The target was a tail assembly chaperone from Bifidobacterium.

Target sequence: MTAKKNDTETPKKEFPETFGQLVEEYPELKGLPELVPARDFNAEQSADFTVLLTLLDTQMPGLDAKDDPMDAALLVARVVSISNDFYKGLAKDEKAYEQWATGRDGNVLFSAFLALSMFYRVELGKSEASRTPTETARSN

Starting nanobody binder, numbered sequentially along the chain: EVQLVESGGGVVQPGGSLRLSCVASRINFELAWMAWYRQTPGNQRDWLATISFTGSTSYADSVKGRFTVSRDNAKNTVYLQMNSLRPEDTALYYCRDSRTGYWGQGTLVTVSS

Here is the predicted structure of the unmutated complex.
């Protein structure tokens, strides 16, 4: 695993706000072709993404309590498979996506999909927040 | 090379509280599952708590309701707030990057009268 340099001395660190910044920080994503942005998700994509996040948020952390490393390996494999199917469905050029995903180490793909999933979680949250009426739009 | 440094251990009376910190470097901390374990002499390390990269938590039954794990991604730090401490909580406490398996050096907590 390639360690990312962390500066614990000074700066406030924010999660990348653009895809370019994301790739700069997570080079596992280099060469990933264009995907549907979070603001354009259809209902099925939003629901499928919720399933992926739930898998990551609740089942992965529980592995620390497990005695069986096979359970961990199978869950990682399930995360990679579900993530790949989801992000392939977002690809505007599916063939380019498949080329990007082919011949890659499973752990590298797992890392890439974690970074993507965090990015999309933030972006979908921004999209949802933009639907809230402002005070100025409301008649008294 | 991942580095995890625990701090905040010390001596406290039963019923007291301590807050442990673990500062991580050279990892993608915002994507990490961070965990706390403890170990007494002659025994294996016992899992206590884990926090996911989004902040979801889970706890061992022995500490549920008394210990709280939290994280601050801006500081690459995970915390363990320990309340209502008991003499059986006396142990060397470790943080762990659960995905990669790296361990810190540990910080000693002693709960005694």
């Amino acid at each position: 695993m390639t360690a990312k340099k962390n500066d614990t001395e000074t700066p406030k660190k924010e999660f990348p706000e653009t895809f370019g910044q994301l790739v700069e920080e997570y080079p596992e994503l280099k060469g990933l072709p264009e995907l549907v942005p979070a603001r354009d998700f259809n209902a099925e994509q939003s629901a499928d993404f919720t399933v992926l996040l739930t898998l990551l948020d609740t089942q992965m952390p529980g592995l620390d309590a497990k005695d069986d490393p096979m359970d961990a390996a199978l869950l990682v494999a399930r995360v990679v498979s579900i993530s790949n199917d989801f992000y392939k469905g977002l690809a505007k050029d599916e063939k380019a996506y498949e080329q990007w995903a082919t011949g890659r180490d499973g752990n590298v793909l797992f890392s890439a999909f974690l970074a993507l999933s965090m990015f999309y979680r933030v972006e979908l949250g921004k999209s949802e927040a933009s639907r809230t009426p402002t005070e100025t739009a409301r008649s008294n | 090379e991942v580095q995890l440094v625990e701090s905040g251990g010390g001596v406290v009376q039963p019923g007291g509280s301590l807050r442990l910190s673990c500062v991580a470097s050279r990892i993608n901390f915002e994507l990490a599952w961070m965990a706390w374990y403890r170990q007494t002499p002659g025994n294996q390390r016992d899992w206590l708590a884990t926090i996911s990269f989004t902040g979801s938590t889970s706890y061992a039954d022995s500490v549920k309701g008394r210990f709280t794990v939290s994280r601050d991604n801006a500081k690459n730090t995970v915390y363990l707030q320990m309340n209502s401490l008991r003499p059986e909580d006396t142990a060397l406490y470790y943080c762990r990057d659960s995905r990669t398996g790296y361990w810190g050096q540990g910080t000693l907590v002693t709960v005694s009268s």

Every structure and binding outcome described here was predicted by computation, and none was measured.

After L31I and T54I in trial 1, the predicted affinity for the target was about the same, so the starting design remained the current lead. In CDR1, I31 kept the leucine's contacts with target Y26, L114 and A115 and added S111. In CDR2, I54 still lay against target D57 and R121 but lacked the threonine hydroxyl that had hydrogen-bonded to D57. The pose shifted, and losses elsewhere included the salt bridge from binder R96 to target D64. Gains and losses may have cancelled.

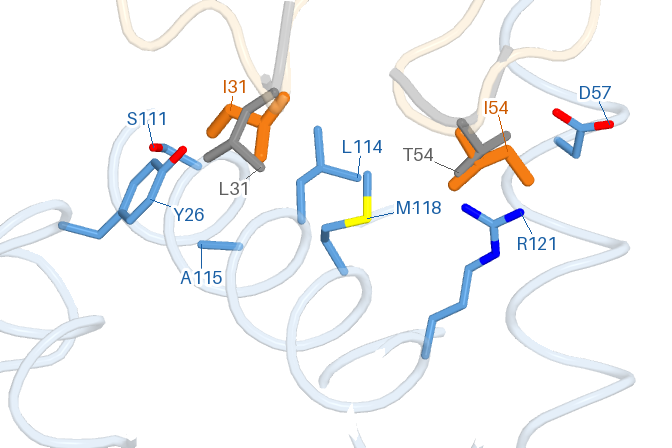
L31I and T54I near target Y26, D57, L114 and R121, with old side chains in gray, new ones in orange and target residues in blue. In every panel, a dashed line is a polar contact in that particular model; the text follows the consensus of the predictions, so the two can differ.

In trial 2, modelled binding after L31I and S56G was better than that of the current lead, and both edits were kept. I31 touched the same target residues as leucine had. Binder S56 had rested against target D57, whereas G56 hydrogen-bonded to it through the backbone. The pose shifted, and binder W33 gained a hydrogen bond to the backbone of target M60. Removing the serine side chain may have let CDR2 settle more favorably, although neither edit was tested alone.

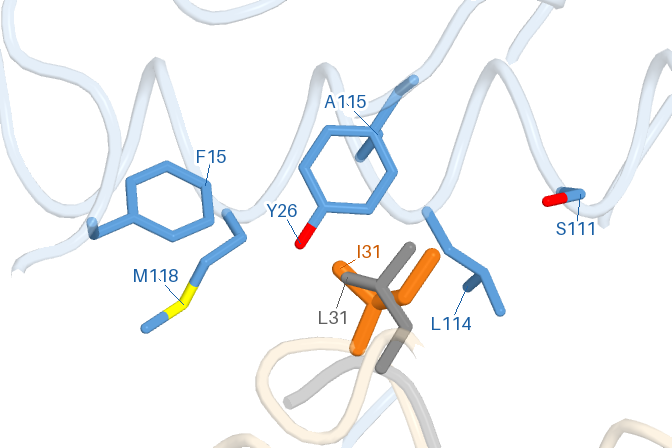
L31I beside target Y26, L114 and A115.

Against the current lead, E30T and S52P in trial 3 likely lost on binding by a wide margin. No reliable pose was obtained. Binder E30 had contacted target F15 and hydrogen-bonded to Y26, while binder S52 had hydrogen-bonded to target D57 and touched P61. Threonine has less reach than glutamate, and proline lacks a hydroxyl and constrains the backbone, so either edit could have been responsible.

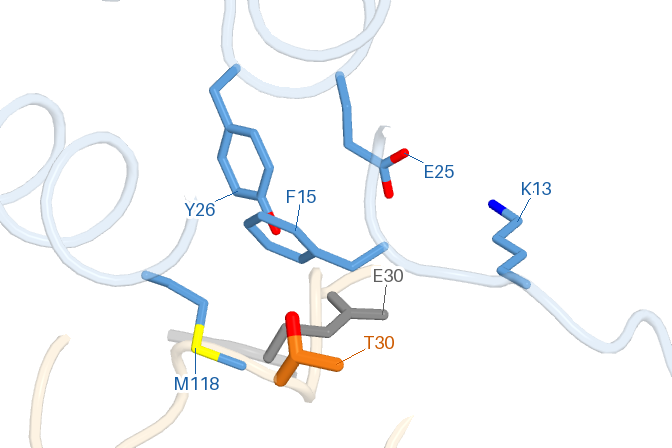
E30T, overlaid on the earlier pose, near target K13, F15, E25 and Y26.

The A32S and F53L variant of trial 4 was predicted to perform better than the current lead and replaced it. CDR1 position 32 had no consistent target contact as either residue. In CDR2, F53 had occupied a hydrophobic patch formed by target L56, L114 and M118, and leucine retained the last two. The contacts did not explain the gain, though a smaller nonpolar side chain may have fitted more comfortably.

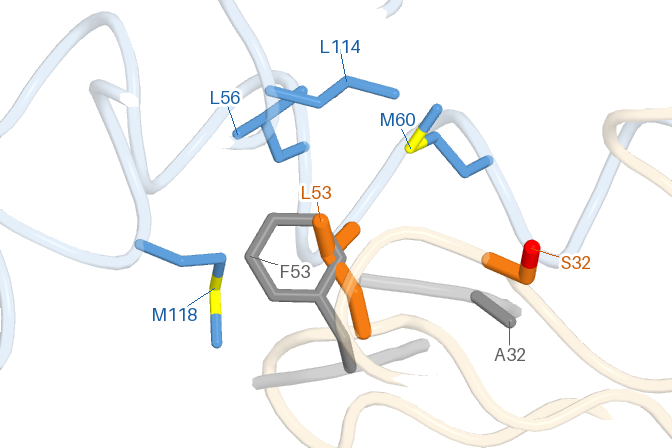
F53L and A32S with target L56, M60, L114 and M118.

Introduced into the current lead in trial 5, E30S and S58N produced a predicted loss in binding. Binder S30 still touched target F15 but gave up the hydrogen bond to Y26, and relief of the like-charge proximity to target E25 apparently did not compensate. CDR2 position 58 contacted target P61 as either serine or asparagine. The missing hydrogen bond was therefore a plausible, though unisolated, cause.

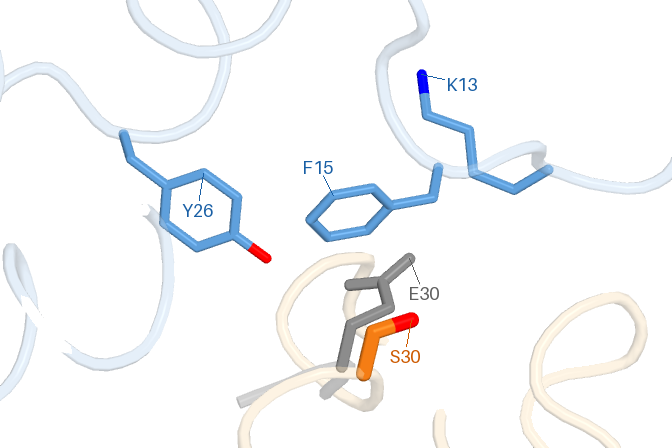
E30S near target K13, F15 and Y26.

In trial 6, the computed consequence of I31L and R99W was greatly weakened binding. The variant could not be placed confidently on the target. Binder I31 had sat against target Y26, L114 and A115, while R99 in CDR3 had only grazed target S111 and L114. Because leucine had been accommodated at position 31 in the starting design, suspicion fell more on the tryptophan, whose rigid ring may not have fitted where a flexible arginine had.

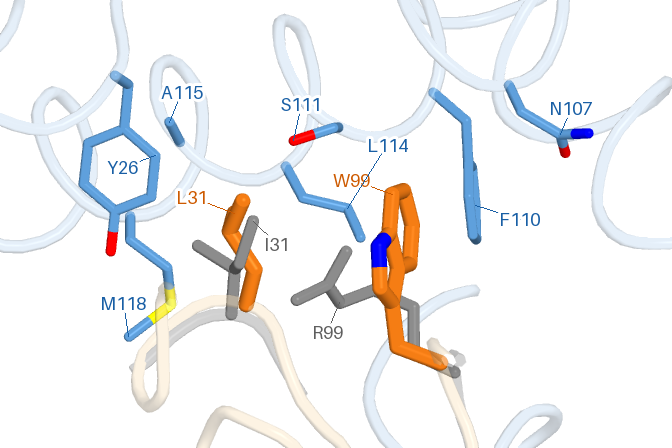
I31L and R99W, overlaid on the earlier pose, near target Y26, F110, S111 and L114.

After I31W and S58N in trial 7, the expected affinity was far lower. The pose became uncertain, so no new contacts could be assigned. Binder N58 had been compatible with contact to target P61 in trial 5. This suggested that the larger problem was at binder position 31, where the space among target Y26, L114 and A115 was probably too small for an indole ring.

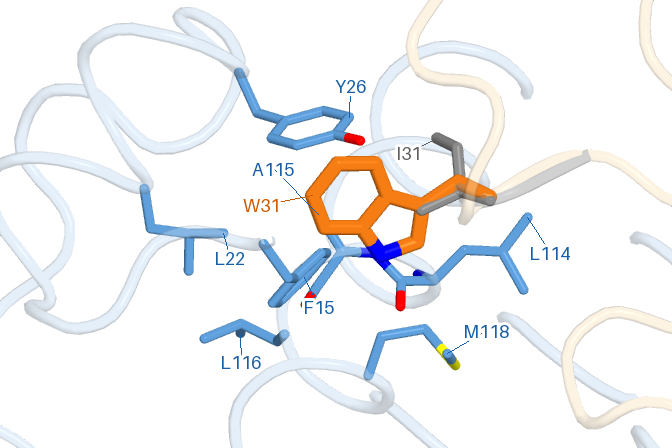
I31W, overlaid on the earlier pose, among target F15, Y26, L114 and A115.

In trial 8, predicted binding after I27M and G55R was better than that of the current lead, and the pair was carried forward. CDR1 position 27 made no stable target contact before or after. Binder G55 had skimmed target D57, whereas R55 placed a positive charge near target R121, normally an unfavorable arrangement. Neighboring binder T54 gained a hydrogen bond to the backbone of target D57 and lost contact with R121. The edited residues' own contacts did not account for the improvement, which may have been indirect.

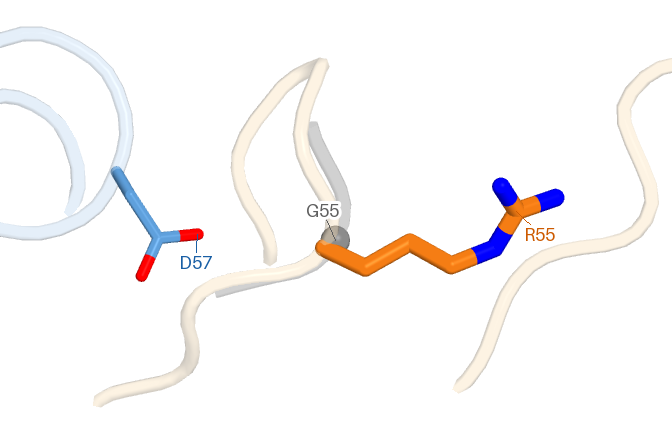
G55R beside target D57.

Against the current lead, E30G and W33H in trial 9 likely lost heavily on binding. Modelling gave no dependable arrangement of the two proteins. Binder E30 had touched target F15, and W33, also in CDR1, had covered target M60, L63 and F110. Glycine removed one side chain entirely, while histidine offered a smaller, more polar ring to a hydrophobic surface. Both edits plausibly reduced packing.

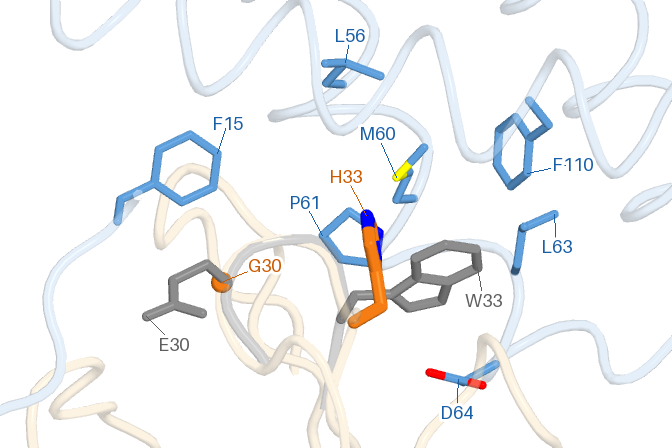
W33H and E30G, overlaid on the earlier pose, near target F15, M60, L63 and F110.

The W33Y and R99W variant of trial 10 performed far worse than the current lead in the prediction. Its position on the target was unresolved. Tyrosine kept binder position 33 aromatic but offered less nonpolar surface for target M60, L63 and F110. However, R99W, which replaced a light contact with target S111 and L114, had also featured in the large loss of trial 6, so the tyrosine could not be judged separately.

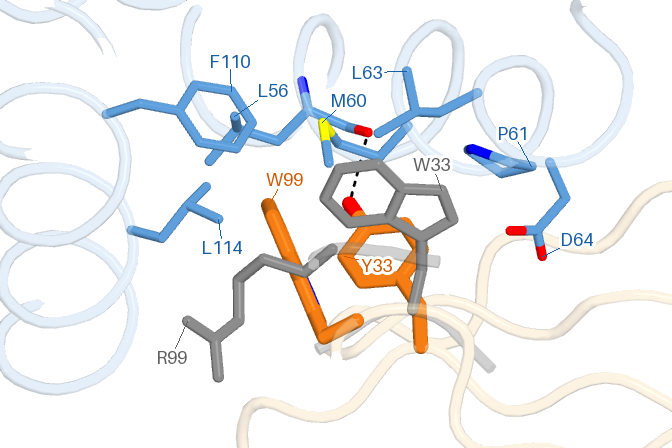
W33Y and R99W near target M60, L63, F110 and L114.

Introduced into the current lead in trial 11, S52R and T54S produced a large modelled loss in binding. No trustworthy pose emerged. Binder S52 had lain against target P61, where a long arginine may have lacked room. Binder T54 had packed against target D57 and hydrogen-bonded to both its side chain and its backbone. Serine preserved the hydroxyl but dropped the methyl group, possibly loosening that contact.

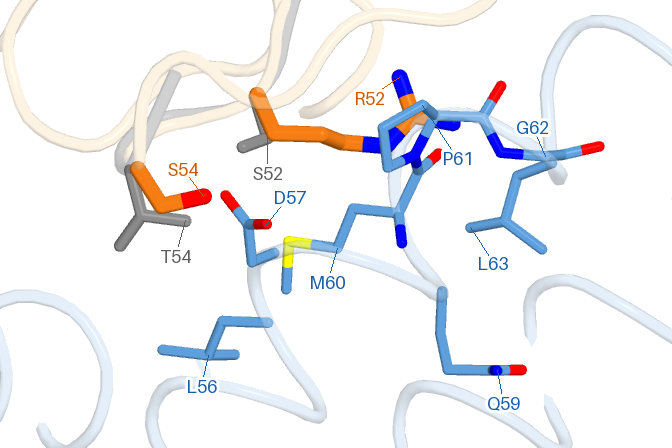
S52R and T54S, overlaid on the earlier pose, near target D57, M60 and P61.

In trial 12, the predicted consequence of I31K and L53W was severely weakened binding. The model of the complex was too uncertain to supply contacts. Lysine brought a charge to the largely nonpolar site that binder I31 had filled among target Y26, L114 and A115. Tryptophan added bulk where binder L53 had met target M60, L114 and M118. Charge burial, crowding or both could have disrupted these adjoining patches.

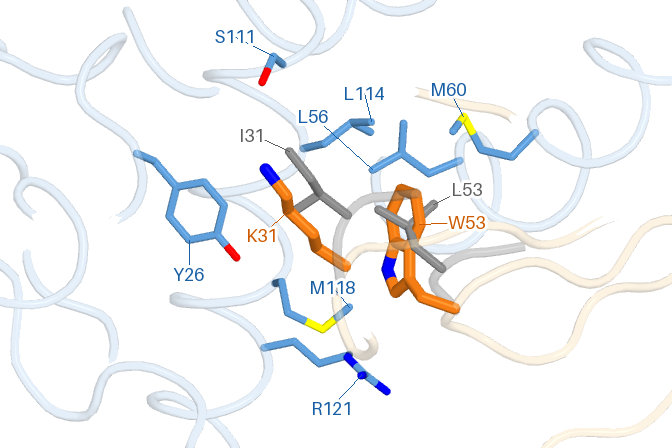
L53W and I31K near target Y26, M60, L114 and M118.

After T54I and R55G in trial 13, the computed affinity was higher, and the variant became the current lead. Binder I54 gave up the threonine's hydrogen bonds to target D57 but packed against target L53, D57 and R121, and its backbone hydrogen-bonded to R121. Restoring binder G55 removed the positive charge near that arginine. Binder W33 exchanged target L63 for L56 and L114 and gained a hydrogen bond to the L56 backbone, while binder S52 lost contact with target P61. Broader packing and reduced repulsion may both have helped. T54I had been part of a tie in trial 1, so any benefit from it may have depended on the surrounding sequence.

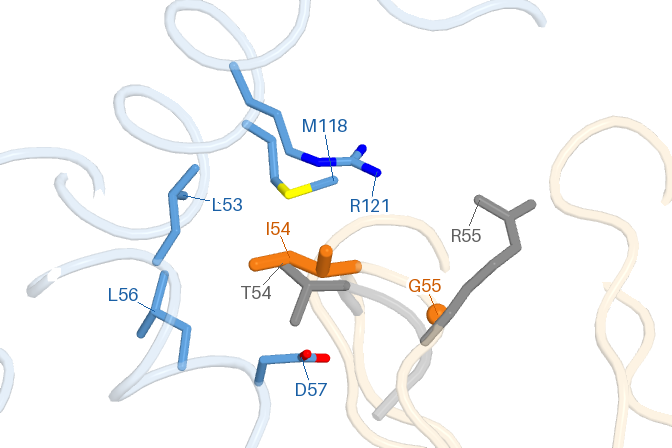
T54I and R55G near target L53, D57 and R121.

In trial 14, expected binding after L53W and S58H was far worse than that of the current lead. Binder W53 kept the leucine's contacts with target L56 and M118 and added target L53 and S117, while binder H58 stayed against target P61. The pose shifted, however. Binder Y37 gained a hydrogen bond to target D64, but binder I31, S98 and R99 lost their contacts with target A115, M60 and F110, respectively. The large ring may have gained local contacts by displacing the other loops, consistent with trial 12.

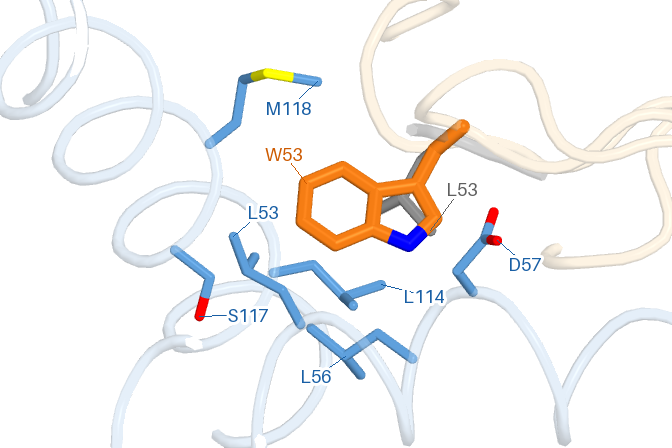
L53W among target L53, L56, S117 and M118.

Against the current lead, E30Y and A35G in trial 15 likely lost on binding. In the lead, binder E30 had formed a salt bridge with target K13 and a hydrogen bond to Y26. Tyrosine lost both, instead contacting target E14 and F15 and hydrogen-bonding to the F15 backbone. Binder position 35 only brushed target D64 as either residue. Loss of the carboxylate was a reasonable explanation, although glycine might also have loosened the nanobody's fold.

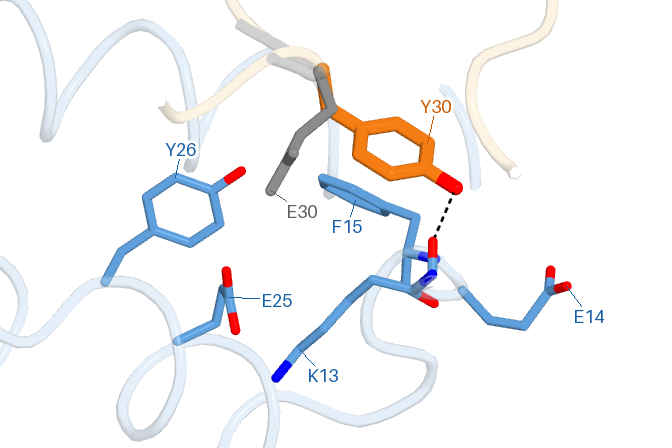
E30Y near target K13, E14, F15 and Y26.

The best design overall came from trial 13. It carried I27M, L31I, A32S, F53L, T54I and S56G, had a confidently modelled interface, and was predicted to bind far better than the starting nanobody.

Final sequence: EVQLVESGGGVVQPGGSLRLSCVASRMNFEISWMAWYRQTPGNQRDWLATISLIGGTSYADSVKGRFTVSRDNAKNTVYLQMNSLRPEDTALYYCRDSRTGYWGQGTLVTVSS

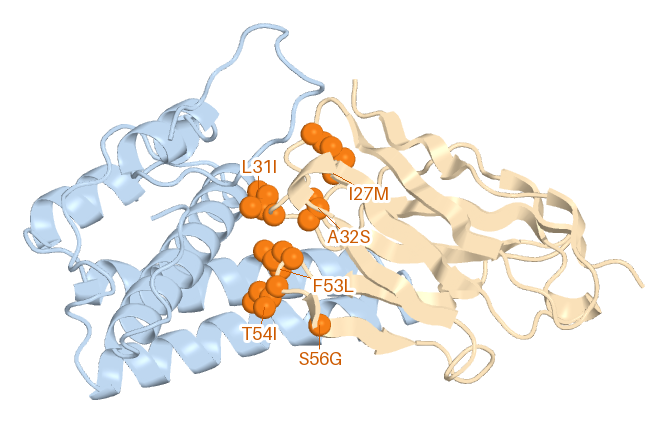
The final complex, with the target in pale blue, the binder in pale orange and side chains that differ from the start as orange spheres.

Overall, the predictions favored nonpolar side chains of well-matched size on the target's hydrophobic helical surface. Binder W33 covered target L56, M60, F110 and L114. Medium aliphatic residues flanked it, with I31 against target Y26, L114 and A115, L53 against target L56 and M118, and I54 against target L53, D57 and R121.

Polar contacts surrounded this core. The favored design paired binder E30 with target K13 and Y26, and small CDR2 residues, S52 and G56, with target D57. Binder Y37, T50 and S98 hydrogen-bonded to target D64, and binder R96 formed a salt bridge with target D67.

The predictions disfavored variants with tryptophan at binder position 31, 53 or 99, lysine at 31, proline or arginine at 52, or any tested replacement of E30 or W33. Because all edits were made in pairs, these preferences remained inferences about individual positions.